Side-chain swaps in a minibinder against a Lachnospiraceae DUF2577 protein

A phenylalanine on a target helix marks this site, with a methionine one turn away and a hairpin of strands alongside. The target is a DUF2577 domain-containing protein from unclassified Lachnospiraceae, possibly one domain of it, and the binder has 89 residues. All structures and effects on binding are computed, not measured.

Target sequence: MKKKILDLMKTEFLKNLSLADLELLEGEEGEIKKRDANGIETGDIEHFAKILVEVKKGNGALSRLQIPVKIPNGKLKFKSEEIENGTQSYLVYFKDLEISFIDSKGNAYFRAKDYEIEEDKNDDFK

Starting binder: EEEEEEEEEEEEEEKREPIDEDDVVKHLKKVIEALKKQPPDEEAIEKIVRKRAAETGMADLFPMMAFLITIIFKENGFDGLLKLLAENQ

Folding the sequences together gives this model.
């Protein structure tokens, strides 16, 4: 069976992201108004968190790549000011990280069911 | 003349088309051809990928491609990359 290069790229990328240290850069929460199959608003609102991470230095071609990941129904598990003022540094571990879609403009859209954070005690240079 | 209202796009689902596999293969071929013109290592792969990303505006595709190229090249050299292309024709 012939494998598509795009599928191979997604698989290898995700596999190696699971082995890399991902530094938390920022996060935000948002809402999407739900629509039915006809495009009509249902009145429901979907909440989400969007977590931006950076691949730590030392991961070859992935080093310092920044990846926004959407967490449907997610919440921030940190205070944004801790990151902004540098009092805390976190590593991020995603649950069920996947690439939902790569569009014709070459943008990838990442999604995960949840995430965990861990204090990064060895944060010298990024 | 008009007022600036620039943050409302989030309420609309973006109308995005999936990238075509043939376009991915074309981009991969161009990166591999560029690698042939110089000593290939991680720095060379990274430079070519960043240049292609900037030229095309494809911010995520080329870093992902660079990672795949790096893994295959480290394990099997150019023969591995050429085999990958041949399997997708």
């Amino acid at each position: 069976m012939k494998k598509k290069i795009l599928d191979l790229m997604k698989t290898e990328f995700l596999k190696n992201l699971s082995l890399a240290d991902l530094e938390l850069l920022e996060g935000e929460e948002g809402e999407i108004k739900k629509r039915d199959a006809n495009g009509i608003e249902t009145g429901d609102i979907e909440h989400f968190a969007k977590i931006l991470v950076e691949v730590k230095k030392g991961n070859g071609a992935l080093s310092r790549l920044q990846i926004p990941v959407k967490i449907p129904n997610g919440k921030l598990k940190f205070k944004s000011e801790e990151i902004e003022n540098g009092t805390q540094s976190y590593l991020v571990y995603f649950k069920d990280l996947e690439i939902s879609f790569i569009d014709s403009k070459g943008n990838a859209y990442f999604r995960a069911k949840d995430y965990e954070i861990e204090e990064d005690k060895n944060d010298d240079f990024k | 003349e008009e007022e600036e209202e620039e943050e409302e796009e989030e309420e609309e689902e973006e109308k995005r088309e999936p990238i075509d596999e043939d376009d991915v293969v074309k981009h991969l071929k161009k990166v591999i051809e560029a690698l042939k013109k110089q000593p290939p290592d991680e720095e060379a792969i990274e430079k070519i990928v960043r240049k292609r990303a900037a030229e095309t505006g494809m911010a995520d595709l080329f870093p992902m491609m660079a990672f795949l190229i790096t893994i295959i090249f480290k394990e099997n050299g150019f023969d591995g990359l050429l085999k990958l292309l041949a399997e997708n024709q």

Every swap is in the binder and is made on the working design, the best one so far.

The first design is I19V+M58K. Binder I19, in a loop, rests against target L6, I102 and S104 and pairs its backbone with I102, while M58, in another loop, lies on target K105 and G106. Predicted affinity is severely compromised, and the pair is dropped. No reliable pose emerges, so the new contacts are unknown. A shorter hydrophobic side chain or a positive charge beside target K105 could each be responsible.

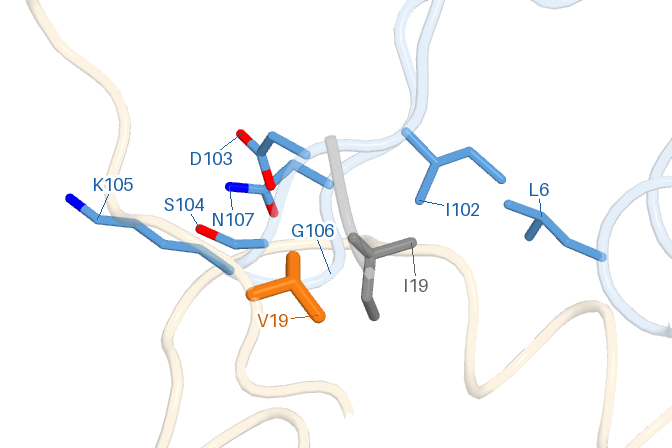
I19V laid onto the earlier pose near target L6, I102 and S104, with the old side chain gray, the new one orange and target residues blue. The close-ups each come from a single predicted structure, whose polar contacts are dashed; a bond that most other predictions lack is treated as absent in the text.

In E21P+E46D, binder E21 on helix 2 touches target K4 and I5 and hydrogen-bonds to the backbone of I5 and L6; E46 on helix 3 grazes target G60 and A61. The computed verdict is neutral, and neither swap is kept. P21 touches target K3 instead, and D46 has no lasting contact. The lost hydrogen bonds appear dispensable here.

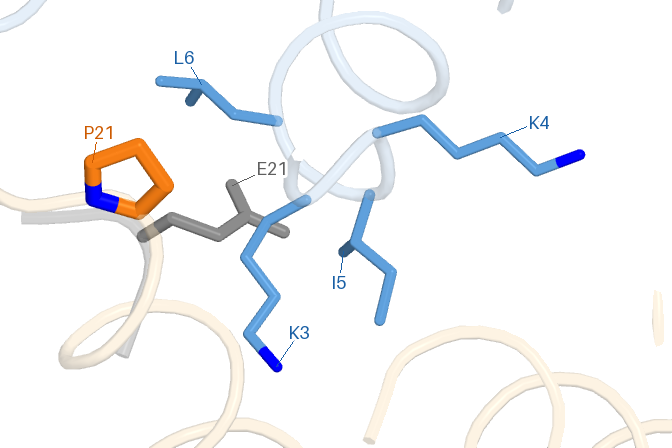
E21P beside target K3, K4, I5 and L6.

P18W+M64F changes a loop proline that skims target F101 through S104, and a helix 4 methionine lying among target M9, K10, F13, I99 and I102. Against the working design, this is predicted to be a far poorer binder, and it is discarded. W18 meets target F101 and F64 extends to A108 and F110, but the pose shifts and binder E21 leaves target I5. Either ring may be too bulky for the original fit.

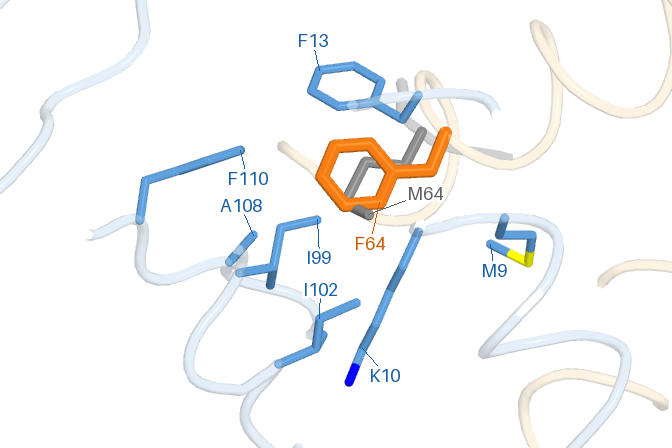
M64F among target M9, F13, I99, I102 and F110.

Next is R16E+D60M. Binder R16, in a loop, touches target F101 and D103 and hydrogen-bonds to Y109. D60 on helix 4 touches target N107 and bonds to the backbone of G106 and A108. The pair is neutral for predicted binding and is set aside. E16 puts like charge near target D103, M60 reaches target L65, A108 and F110, and binder E87 gains a salt bridge to target K3. Gains and losses may cancel.

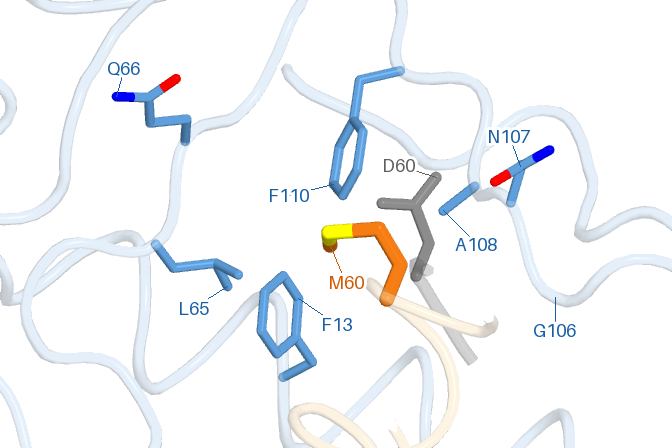
D60M near target L65, G106, A108 and F110.

L61F replaces a helix 4 leucine that sits against target M9 and G106, with a backbone hydrogen bond to the latter. Predicted affinity improves, and this becomes the working design. F61 keeps the same partners, and binder V24 now meets target L6. The larger ring plausibly fills the space beside the methionine more completely.

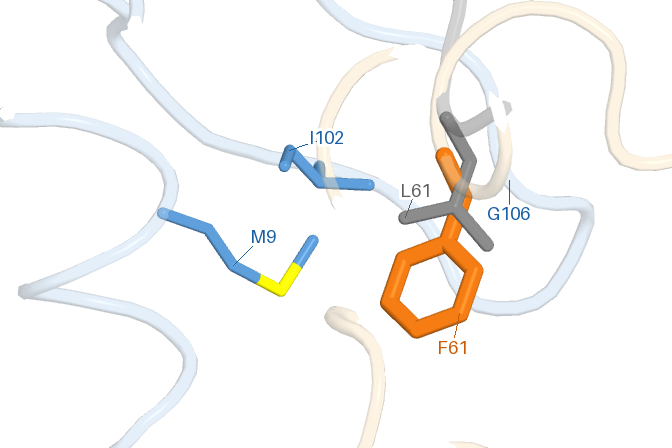
L61F with target M9, I102 and G106.

F67Q, further along helix 4, replaces a ring that contacts target F13, N16 and L62. The swap is computed to stabilize binding and is carried forward. Q67 touches target E12, F13 and L62 and hydrogen-bonds to N16. Binder P18 and P63 settle against target F101 and L65 respectively, while D60 leaves target N107. A slimmer, flexible side chain may suit this partly polar edge better than a rigid ring.

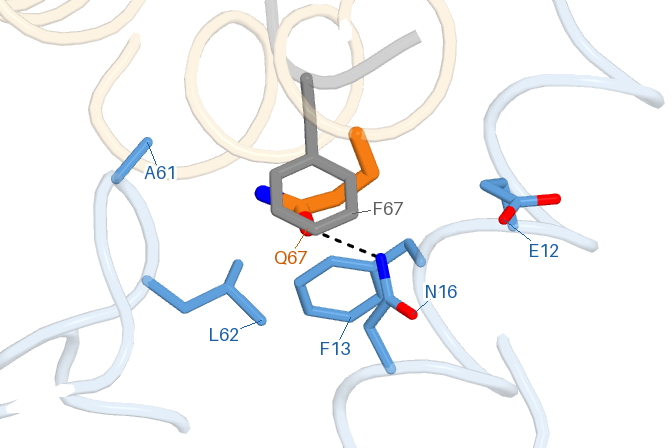
F67Q near target E12, F13, N16 and L62.

N88V alters a helix 5 asparagine that starts out against target K2 and I5. It is predicted to leave binding about unchanged and is not adopted. V88 retains only I5, suggesting that this position needs no polar group.

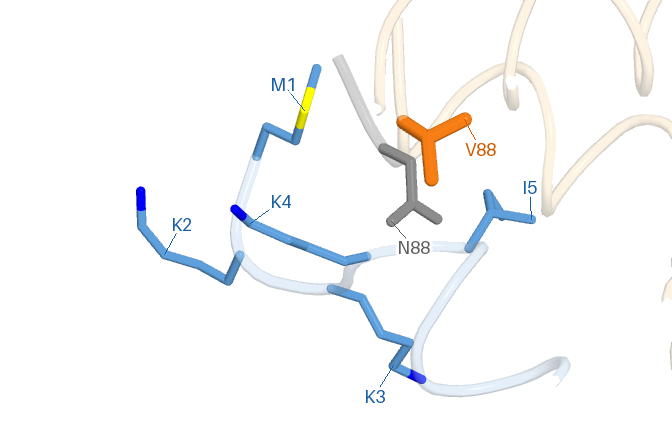
N88V beside target K2 and I5.

P18A trims the loop proline, which now rests on target F101. The swap is modelled as neutral, so proline stays. A18 still reaches F101, and a small side chain seems sufficient.

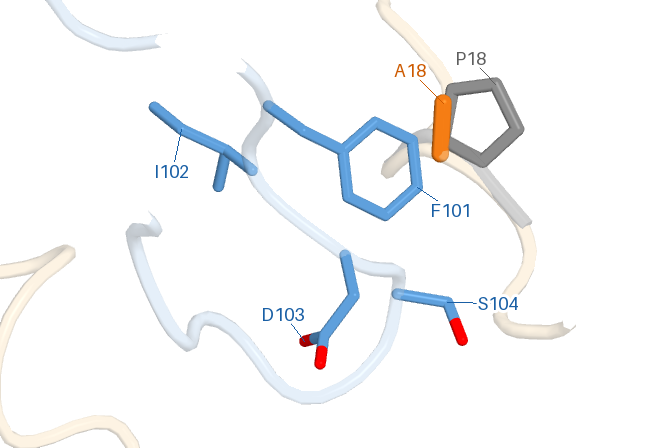
P18A next to target F101 through S104.

E13Q+R16E combines a helix 1 glutamate that has no regular partner with the loop arginine, here touching target F101. Predicted affinity is essentially unaltered, and both swaps are left behind. Q13 brushes target Y109, and E16 keeps F101 while again approaching the negative D103. Two designs now tolerate this charge reversal, so the arginine probably contributes little.

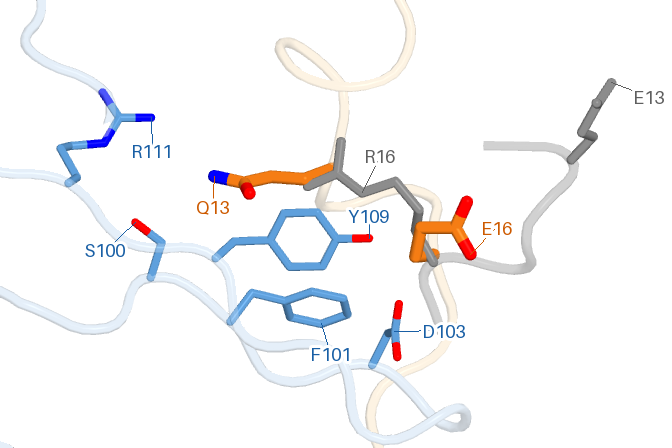
R16E and E13Q near target F101, D103 and Y109.

Q67M exchanges the glutamine that touches target E12, F13 and L62 and hydrogen-bonds to N16. The computed verdict is neutral, and glutamine remains. M67 contacts the same residues without that bond, and binder M64 regains target M9. The earlier gain at this position therefore seems to owe more to shape and flexibility than to the hydrogen bond.

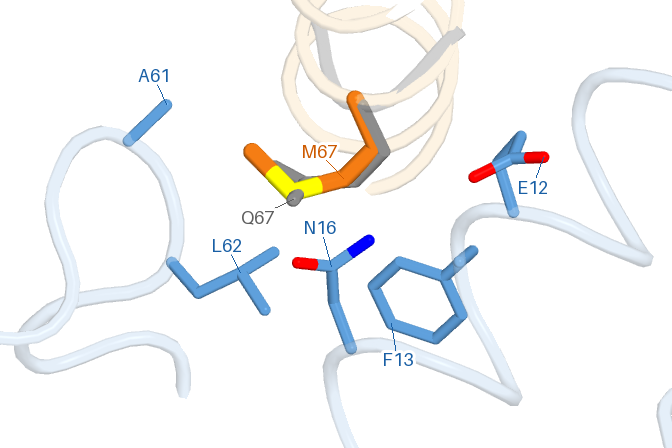
Q67M among target E12, F13, N16 and L62.

K15G removes a helix 1 side chain with no persistent target contact. The result is predicted to bind much like the working design, which stands. G15 also makes no contact. Binder R16 loses target F101 and E21 loses target I5, apparently at little cost.

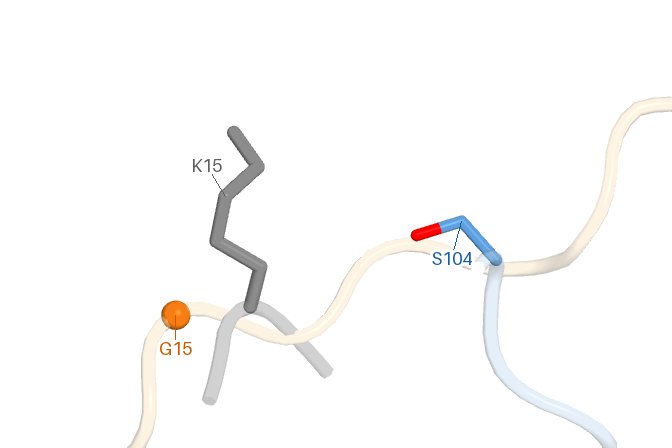
K15G with target S104.

D60M+P63L changes two helix 4 residues: D60 touches target A108 and bonds to its backbone, and P63 lies against target L65. The pair is favorable for predicted binding and joins the working design. M60 now meets target F13 and L65, and L63 spreads across target F13, A61, L62 and L65. Binder M64 picks up target M9, while P18, E21 and E46 lose contacts at the margins. Better cover for the hydrophobic patch around F13 is the likely reason. D60M brought no gain alongside R16E, but neither swap is tested alone, so the credit stays with the pair.

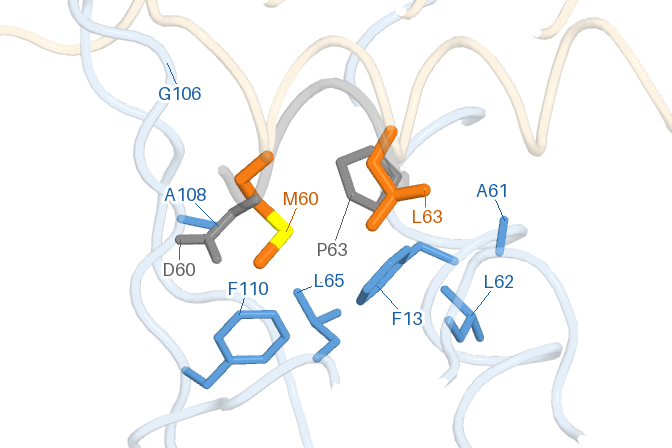
D60M and P63L around target F13, A61, L62 and L65.

In E3Y+I19R, binder E3 on helix 1 has no stable contact, while I19 still lies against target L6, I102 and S104 with its backbone bond to I102. Predicted affinity falls sharply, and the design is rejected. Neither new residue holds onto the target. The pose moves, binder E21 and L28 leave target K4 and I5 respectively, and M60 meets target A108. A long, charged arginine in a hydrophobic slot is the likelier cause, though E3Y cannot be excluded.

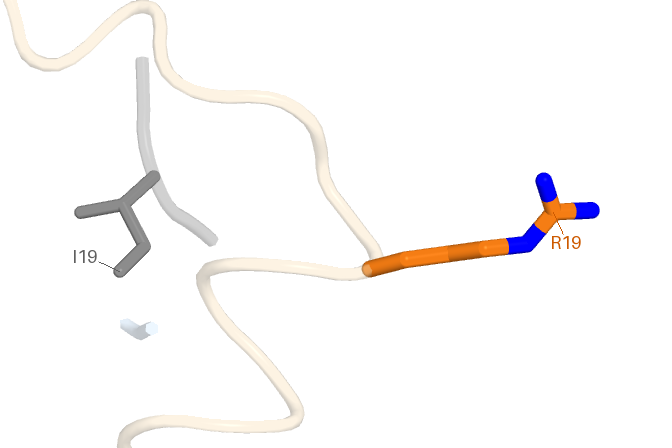
I19R, with the old binder laid onto the new pose and no target residue near enough to draw.

E87R reverses a helix 5 charge that only glances off target K2. It is computed to be neutral and is not retained. R87 lies along K2 with a hydrogen bond involving backbone, and binder E13 meets target F101. Such peripheral contacts seem to add little.

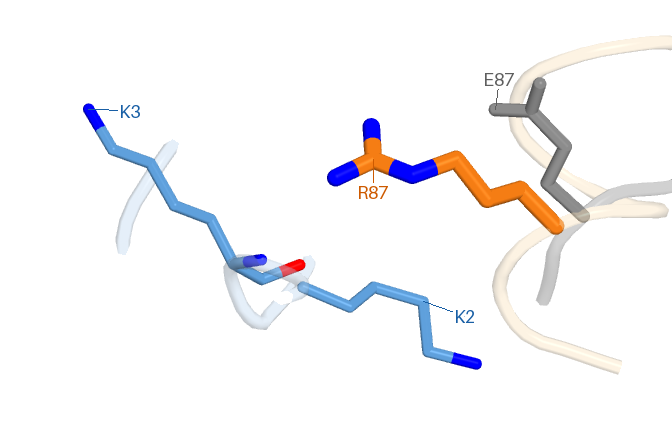
E87R beside target K2 and K3.

E7Q neutralizes a helix 1 glutamate that makes no consistent contact. Binding is predicted to stay about level, and the working design is unchanged. Q7 likewise stays clear of the target. Binder E13 touches target Y109 and E5 moves away from the like-charged target E28, with no evident benefit.

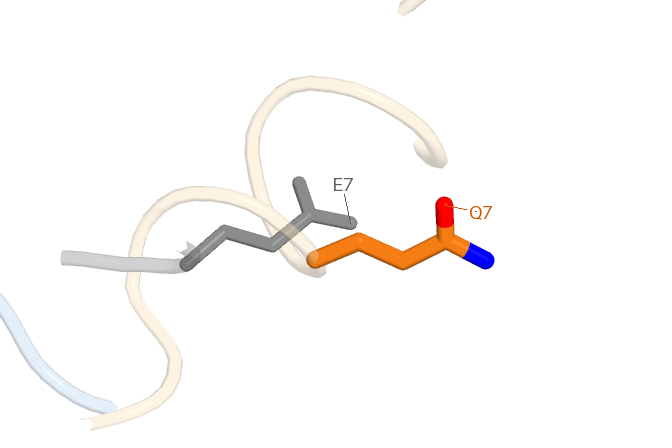
E7Q, with no target residue close enough to show.

E11A+M64I pairs another helix 1 glutamate lacking a partner with the methionine that touches target M9, F13 and I99. The pair is neutral for modelled binding and is not kept. A11 makes no contact, and I64 holds M9 and F13 but loses I99. Binder M60 gains target F110, and Q67 regains target F13 and L62, which may compensate for the shorter reach.

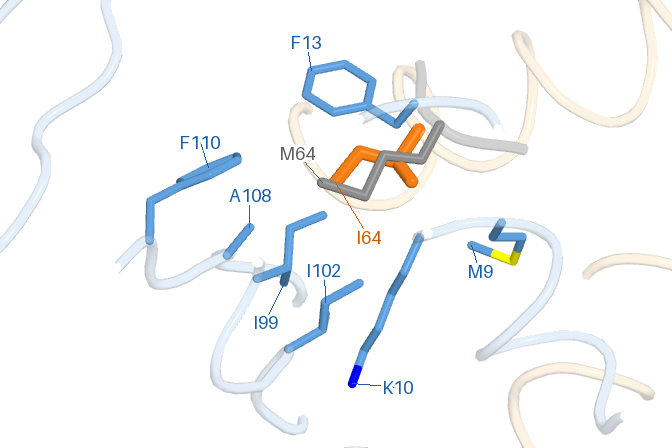
M64I among target M9, F13 and I99.

The best design overall carries D60M+L61F+P63L+F67Q, all on helix 4. It is predicted to bind far better than the start, with a confidently modelled interface.

Final binder: EEEEEEEEEEEEEEKREPIDEDDVVKHLKKVIEALKKQPPDEEAIEKIVRKRAAETGMAMFFLMMAQLITIIFKENGFDGLLKLLAENQ

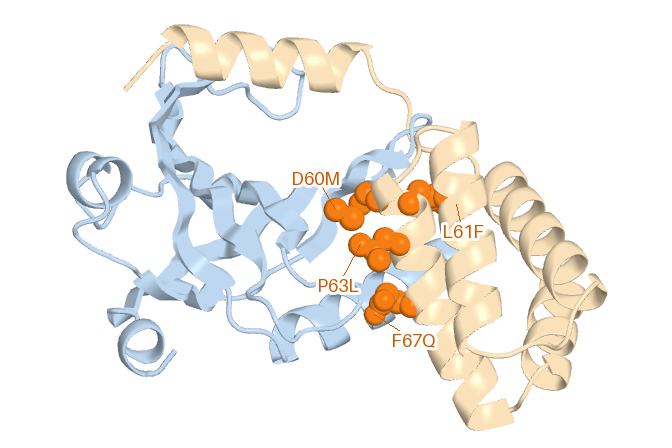
The final complex, with the target pale blue, the binder pale orange and the changed side chains as orange spheres.

The predictions favor a hydrophobic helix 4 face over target M9, F13, L62 and L65. That means phenylalanine at binder position 61, methionine and leucine together at 60 and 63, and methionine or isoleucine at 64, with binder M65 and L68 also covering target M9. At 67, beside target N16, they favor a flexible side chain, glutamine or methionine, over phenylalanine. Binder V24, L28 and L84 surround target I5, and the loop holding E17 and I19 pairs its backbone with target S104 and I102.

Isoleucine is the safest choice at binder position 19, since both designs that replace it fare far worse in prediction. Lysine at 58 and large rings at 18 and 64 also call for caution, although all of this evidence comes from paired swaps. The charge changes tried on helix 1 and at binder positions 16, 21 and 87 bring no predicted gain. The modelled improvements come from how helix 4 fits around target M9 and F13.